Student: The target is a DUF5082 domain-containing protein from Peribacillus deserti: MMTNEKILELYNEFNDLKELETAQSSYISELRAEQAHIKSVMELSYSWRSGKGYEAFSEELEQYFQDFSTKIDSLQSLVGDIQNAIKDLETRIQRAMQELMNNVST

The starting nanobody, numbered sequentially: DVQLQESGGGSVQAGGSLTLSCTASGLIFRFTELGWYRQAPGKERELIATIIDPSLLAYKDSVQGRFIITRDNTGDNTKSTVTLQMNRLKPEDTAVYYCNTRNLRTGVQTWGQGTRVTVSS

Structure prediction before any mutation:
Amino acid sequence: MMTNEKILELYNEFNDLKELETAQSSYISELRAEQAHIKSVMELSYSWRSGKGYEAFSEELEQYFQDFSTKIDSLQSLVGDIQNAIKDLETRIQRAMQELMNNVST
Amino acid sequence: DVQLQESGGGSVQAGGSLTLSCTASGLIFRFTELGWYRQAPGKERELIATIIDPSLLAYKDSVQGRFIITRDNTGDNTKSTVTLQMNRLKPEDTAVYYCNTRNLRTGVQTWGQGTRVTVSS
């Protein structure tokens, strides 16, 4: 039997995941701003391509940029998992509400 | 105390449309489900549409596809307005329509005074 307690439990989880999605998306936005800054420094370093010291610096900075970018992609994937969980909860809450509707007696 | 104000009832020909409105004040929004019941003469009151938020709503089979429930909360969280758009009305829809709130945490319900809808052939 679907009850108000069941719907409340699912609705609380739904709201918690929506808050988490918002916080994680905001964090990713901040990281993308840092990524853009790193890219700007990396591109500036290319204009200083005289001598082996600048070549080594540019290669190291490019590796750092790639590692940073990979971490951002992993976090974005986790946001996708949160979004899928939210959608699943919506479906389950909708089903519970419909079951309550069908089972209400006068 | 939650207070409900209903409006929008009246008479309409079959196939017509009406919009019912209910403003609820004194609500605790996070845990409140709003809904519409109806009671035809000699029949028991039945739940026909309910909503928690715009993506979480349900309808009785007899009104599915014809009725649309919506909910809008004020920015200061002191009022909610729930609306029932009734389309393609049938004589069987003739009833007194009641707005209802349900606190999901406690189960406590509050009822409107009712608004009459008459659908003539």
């Amino acid at each position: 039997m679907m009850t108000n307690e069941k719907i409340l439990e699912l609705y609380n989880e739904f709201n918690d995941l929506k808050e988490l999605e918002t916080a994680q998306s905001s964090y990713i936005s901040e990281l993308r701003a840092e990524q853009a800054h790193i890219k700007s420094v990396m591109e500036l370093s290319y204009s200083w391509r005289s001598g082996k010291g600048y070549e080594a610096f540019s290669e190291e900075l490019e590796q750092y940029f790639q590692d940073f970018s990979t971490k951002i992609d992993s976090l974005q994937s986790l946001v996708g998992d949160i979004q899928n969980a939210i959608k699943d909860l919506e479906t389950r809450i909708q089903r519970a509400m419909q079951e309550l509707m069908n089972n209400v007696s006068t | 105390d939650v207070q409900l104000q209903e409006s929008g009832g009246g008479s309409v020909q079959a196939g017509g449309s009406l919009t019912l409105s209910c403003t609820a004040s004194g609500l605790i929004f996070r845990f409140t489900e709003l809904g519409w019941y109806r009671q035809a003469p000699g029949k028991e009151r039945e739940l026909i549409a309910t909503i928690i938020d715009p993506s979480l709503l349900a309808y009785k089979d007899s009104v599915q596809g014809r009725f649309i429930i919506t909910r809008d909360n004020t920015g200061d969280n002191t009022k909610s307005t729930v609306t029932l758009q009734m389309n393609r009305l049938k004589p069987e829809d003739t009833a007194v329509y009641y707005c209802n709130t349900r606190n999901l945490r406690t189960g406590v319900q509050t009822w409107g005074q009712g608004t009459r809808v008459t659908v003539s052939s």

Tutor: Every structure and binding outcome here is computed rather than measured.

Student: The first round is R30K+L56V. Binder R30 grazes target Y11 and N15, while CDR2's L56 rests against target Y11, E90 and I93. Would this variant outcompete the starting design?

Tutor: No, it is predicted to lose, and no reliable pose emerges. Valine may be too short to fill leucine's place, though either edit could be responsible.

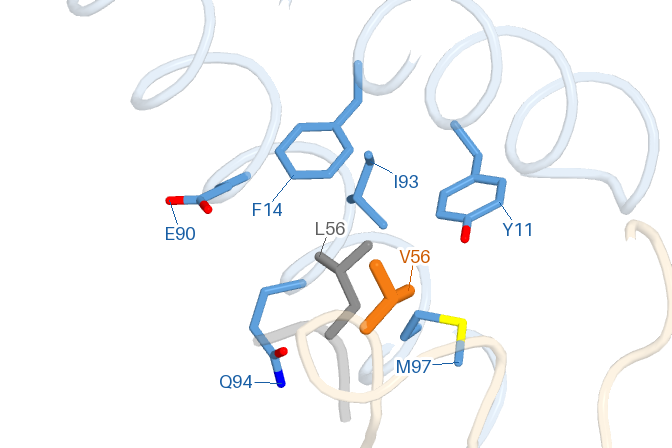
L56V beside target Y11, E90 and I93, with the old side chain gray, the new one orange and the target blue. Only one of the repeated predictions is pictured each time, with dashes for its possible hydrogen bonds; a bond that most other predictions lack is treated as absent in the text.

Student: Binder F31 in CDR1 lies against target L8, and binder S55 hydrogen-bonds to target E90. In which direction does F31L+S55D push binding?

Tutor: Downward, in the prediction, with no dependable pose. Aspartate might repel the target's E90, and leucine offers less surface than phenylalanine.

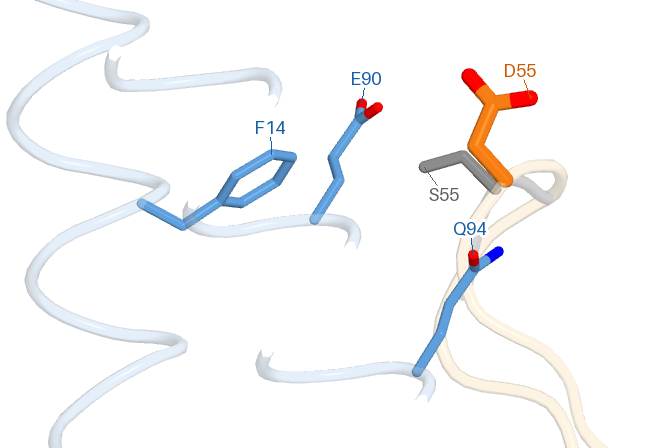
S55D near target F14, E90 and Q94.

Student: R30E+L56E revisits the light contact with target Y11 and N15 and the packing against Y11, E90 and I93. Is binding better, or not?

Tutor: Not. It's predicted to be worse, and its placement is uncertain. Burying glutamate beside the target's I93 and acidic E90 could be costly. The starting design stays.

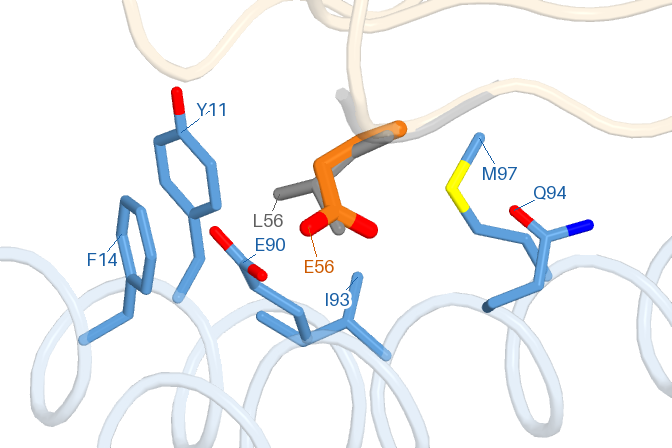
L56E near target Y11, E90 and I93.

Student: R30Y+I52F changes R30 again, plus binder I52, which contacts target Y11 and M97. Is this variant going to bind worse?

Tutor: Yes, it is expected to, and no convincing pose forms. A ring at binder 52 may crowd that spot, but tyrosine's effect can't be separated.

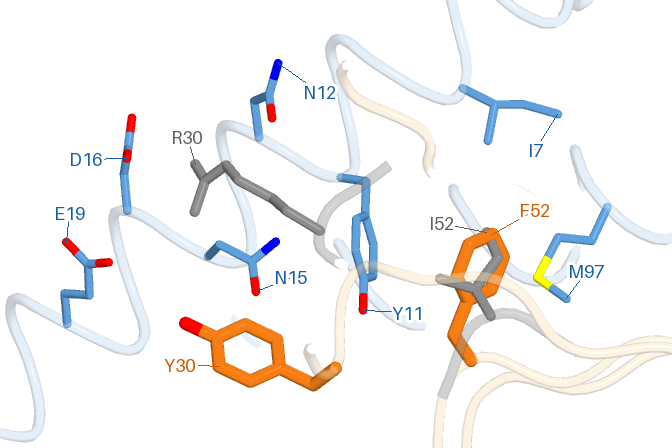
I52F+R30Y near target Y11, N15 and M97.

Student: I52L+R102Y alters that same contact with target Y11 and M97, along with CDR3's R102, which brushes target N4. Is binding preserved, improved or reduced?

Tutor: Predicted binding improves, making this the incumbent. Binder L52 keeps both partners, while Y102 packs against target N4 and hydrogen-bonds to it. Binder D53, A58 and L104 gain packing on target Y11, M101 and N4, respectively. Leucine's different branching and tyrosine's ring may together seat the loops more closely.

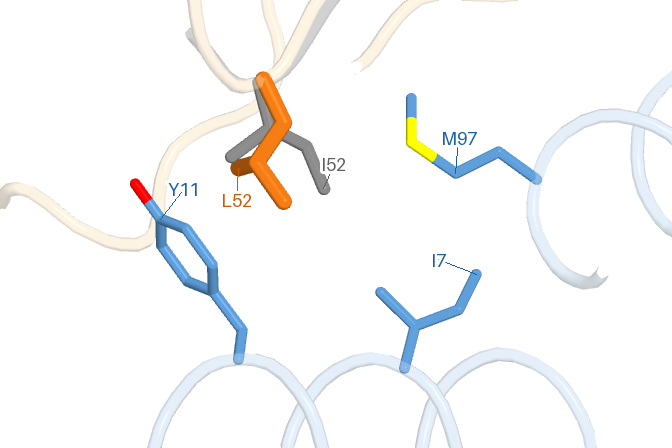
I52L among target I7, Y11 and M97.

Student: Binder I51 skims target M97, and L56 sits on target Y11, E90 and I93. Would I51F+L56Y outcompete the incumbent?

Tutor: No, the prediction has it losing. Binder Y56 adds target F14, but F51 makes no lasting contact. Binder K60 gains a hydrogen bond, yet R30 loses a salt bridge to target E19, S55 its bond to E90, and A58 its packing on Q98. The added bulk may shift CDR2.

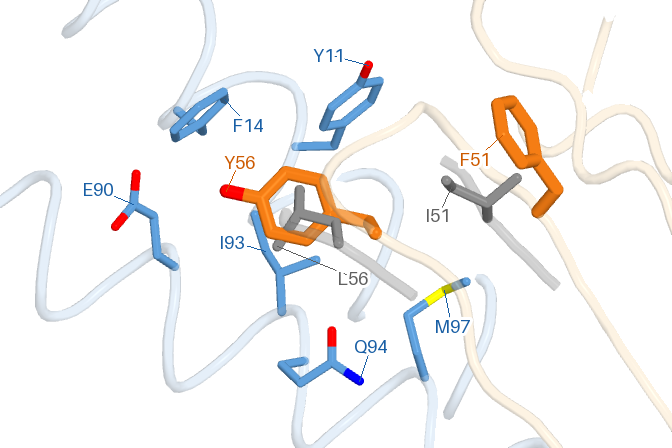
L56Y+I51F near target Y11, F14, I93 and M97.

Student: Binder D53 packs and hydrogen-bonds with target Y11. CDR3's R105 lies on target L8 and bonds to N12. Which way does D53G+R105G push binding?

Tutor: Nowhere; predicted binding stays about level, so the incumbent remains. Both glycines make only glancing contact and several other interactions vanish, while binder L56 gains target Q94. The contacts don't explain the tie.

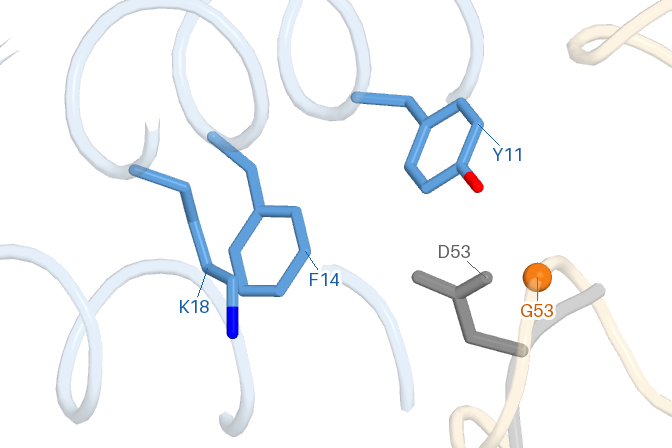
D53G near target Y11, F14 and K18.

Student: Binder L57 bonds through its backbone to target Q94, and R105 still meets target L8 and N12. Is binding better after L57F+R105Y, or not?

Tutor: Not better; it is modelled as about unchanged, and neither edit is kept. The contacts persist, probably because a backbone bond needs no particular side chain, and tyrosine can both pack and hydrogen-bond as arginine does.

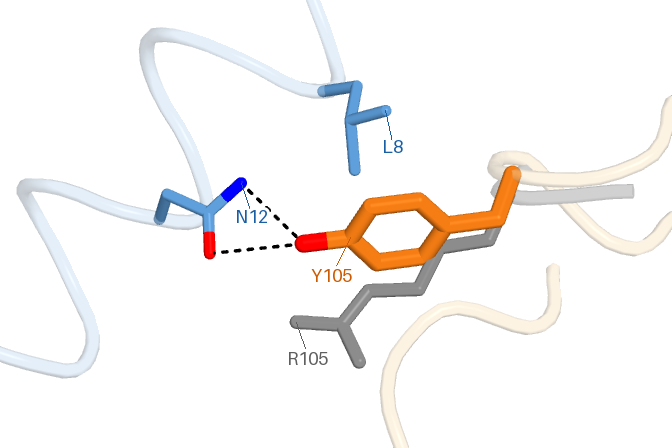
R105Y beside target L8 and N12.

Student: CDR1's E33 just reaches target I7, and binder S55 bonds to target E90. Is E33R+S55G going to bind worse?

Tutor: No, it is predicted to bind better and becomes the incumbent. Binder R33 hydrogen-bonds to target N4 and packs on L100, while binder K60 bonds to the backbone of target M101. Binder G55 gives up the E90 bond and only grazes target Q94. Arginine's reach plausibly helps, though glycine may contribute too.

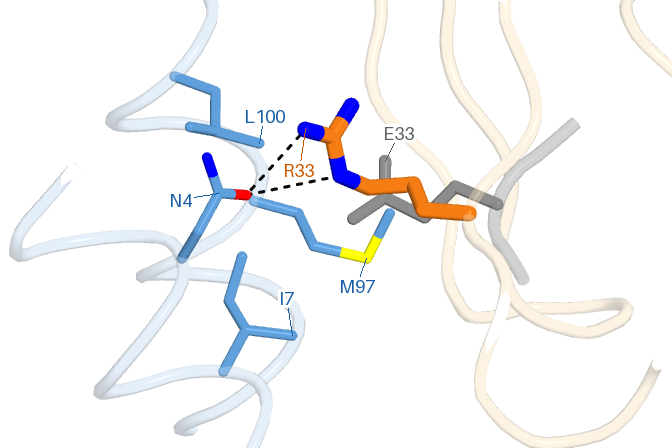
E33R among target N4, I7, M97 and L100.

Student: Binder D53 holds target Y11, and binder A58 nestles against target M97, Q98 and M101. Is binding preserved, improved or reduced following D53E+A58R?

Tutor: Preserved, by prediction, so the incumbent stands. Binder E53 keeps target Y11 and adds F14, and binder R58 bonds to target Q98 and the backbone of Q94. However, binder L52 loses target M97, and backbone bonds from binder R30 and L57 disappear. Gains and losses may cancel.

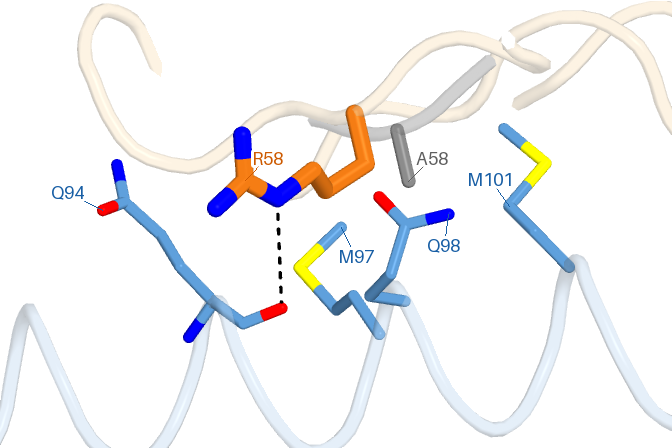
A58R beside target Q94, M97, Q98 and M101.

Student: Binder F31 now covers target L8, Y11 and N12, and binder Y59's backbone bonds to target Q98. Would F31Y+Y59G outcompete the incumbent?

Tutor: Plausibly not; they are predicted to be evenly matched, so nothing carries forward. Binder Y31 retains the packing and adds bonds to target N12 and N15, which may merely replace bonds to water. Binder G59 keeps the backbone bond, suggesting the ring there is dispensable.

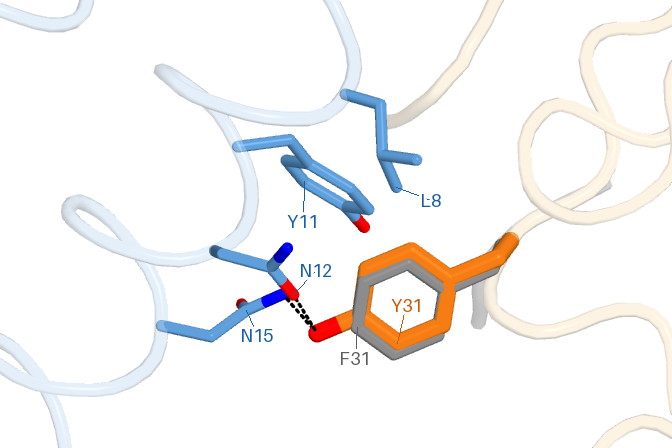
F31Y beside target L8, Y11, N12 and N15.

Student: Binder L52 contacts target Y11 and M97, and D53 bonds to that same tyrosine. In which direction does L52V+D53G push binding?

Tutor: Downward, the prediction says. Binder V52 keeps both partners, but G53 hardly reaches target Y11, and binder R30 and F31 lose their hold on it. Since G53 was tolerated in another pairing, valine or the combined loss of bulk may be the cause.

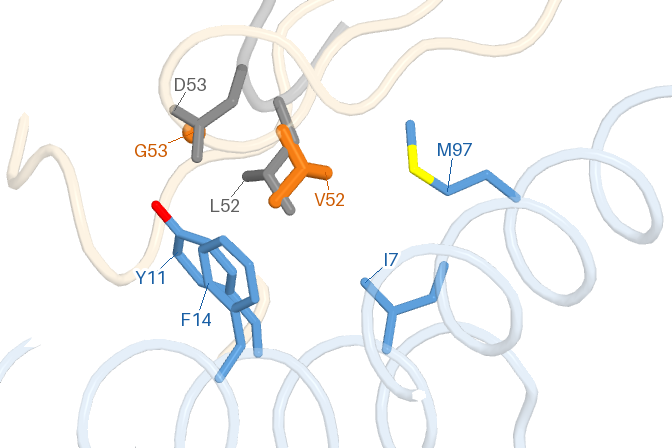
L52V+D53G near target Y11, F14 and M97.

Student: D53E+G55P changes the binder's bond partner for target Y11 and the glycine skimming target Q94. Is binding better, or not?

Tutor: Better, yes, as predicted, and this becomes the incumbent. Binder E53 maintains the Y11 interactions. P55 packs on target E90 and makes a backbone bond to Q94, while binder L57 loses its own. Proline may stiffen the loop usefully. E53 earlier appeared in a tie, which hints at proline without isolating it.

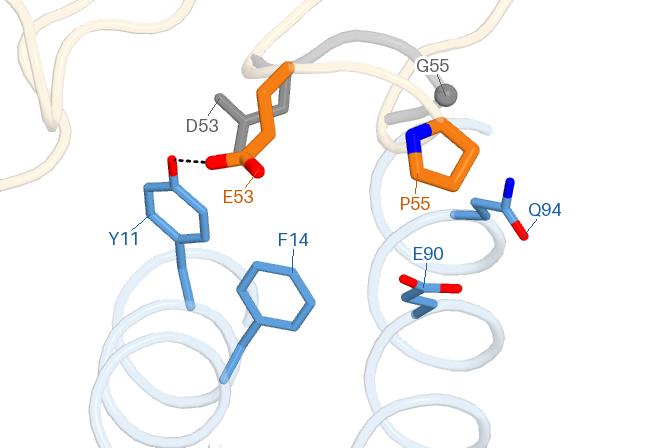
D53E+G55P near target Y11, E90 and Q94.

Student: Binder L52 sits against target Y11 and M97, and binder Y102 against target N4. Is L52R+Y102T going to bind worse?

Tutor: Yes, far worse in the prediction, with no trustworthy pose. Arginine probably puts charge into a hydrophobic patch, while threonine may fall short of target N4.

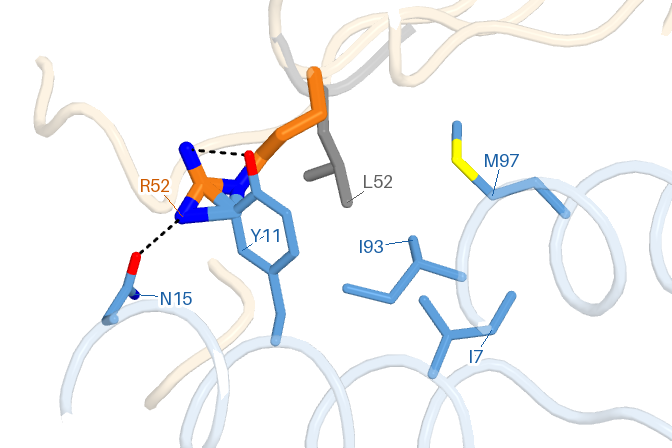
L52R near target I7, Y11, I93 and M97.

Student: Binder E53 packs and bonds with target Y11, while binder L57 now only brushes target M97. Does E53Y+L57S preserve, improve or reduce binding?

Tutor: Predicted binding is reduced. Binder Y53 scarcely meets target Y11, and S57 only skims target Q94 and M97. Binder Y102 regains its bond to target N4, but R33 loses packing on target M97. An acid may suit Y11's hydroxyl better than a ring does, though serine could share the blame.

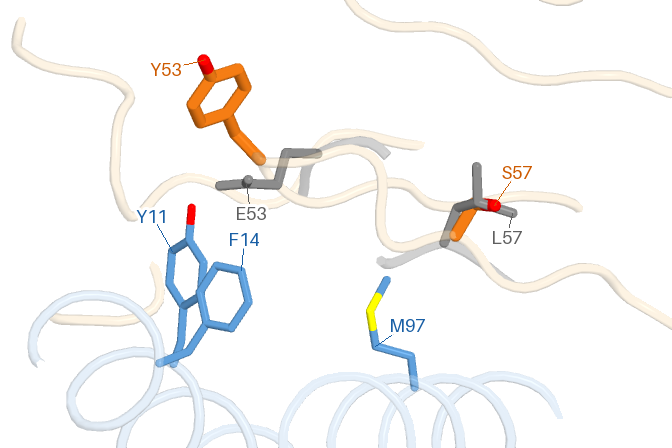
E53Y+L57S near target Y11, F14 and M97.

Student: Binder R105 rests on target L8, and CDR3's Q109 has no persistent contact. Would R105Y+Q109D outcompete the incumbent?

Tutor: Plausibly not; they look evenly matched in the prediction. Binder Y105 keeps target L8 and adds a bond to N12, while D109 remains uninvolved. Position 105 again seems tolerant, and the incumbent stays.

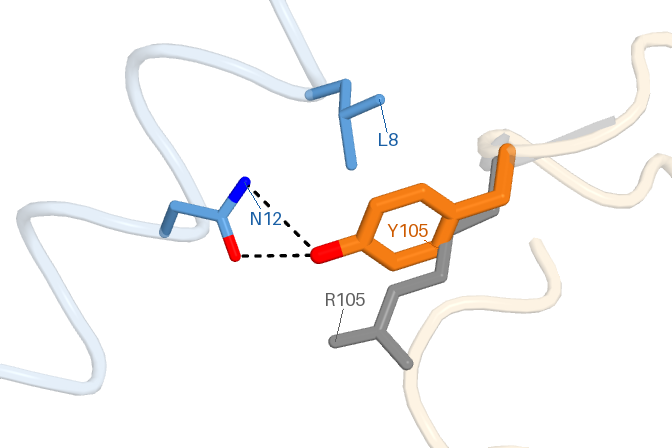
R105Y next to target L8 and N12.

Student: Which design is best overall?

Tutor: The one carrying E33R+I52L+D53E+S55P+R102Y. It is predicted to bind far better than the start, with moderate confidence in its interface: DVQLQESGGGSVQAGGSLTLSCTASGLIFRFTRLGWYRQAPGKERELIATILEPPLLAYKDSVQGRFIITRDNTGDNTKSTVTLQMNRLKPEDTAVYYCNTYNLRTGVQTWGQGTRVTVSS

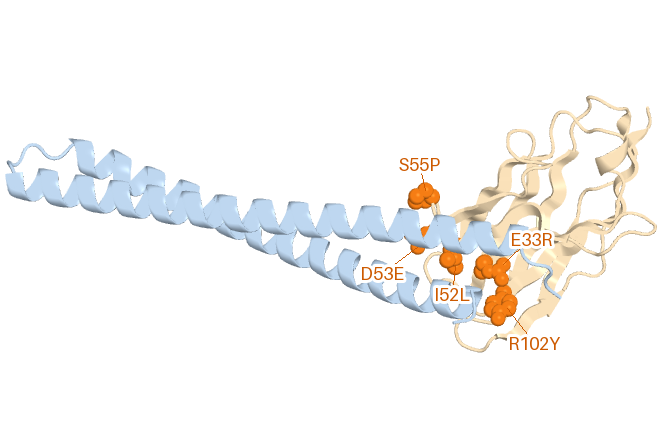
The final complex, with the target pale blue, the binder pale orange and the changed side chains as orange spheres.

Student: What does this target want from a binder?

Tutor: The predictions favor hydrophobic coverage of its helical face, edged with hydrogen bonds. On the binder, that means leucines at 52 and 56 against target Y11, M97 and I93, and an aromatic at 31 over target L8 and Y11. They also favor binder R33 and Y102 at target N4, an acid at binder 53 for target Y11, and proline at binder 55 beside target E90 and Q94. Binder L47, T50 and A58 cover target M101, and L104 covers target L8. Binder 59 and 105 appear flexible in what they accept.

Because all edits came in pairs, individual preferences remain inferences. The predictions argue against charged, smaller or aromatic replacements at binder 52 and 56, and against an acid at 55 near target E90. Extra hydrogen bonds alone don't ensure better predicted binding.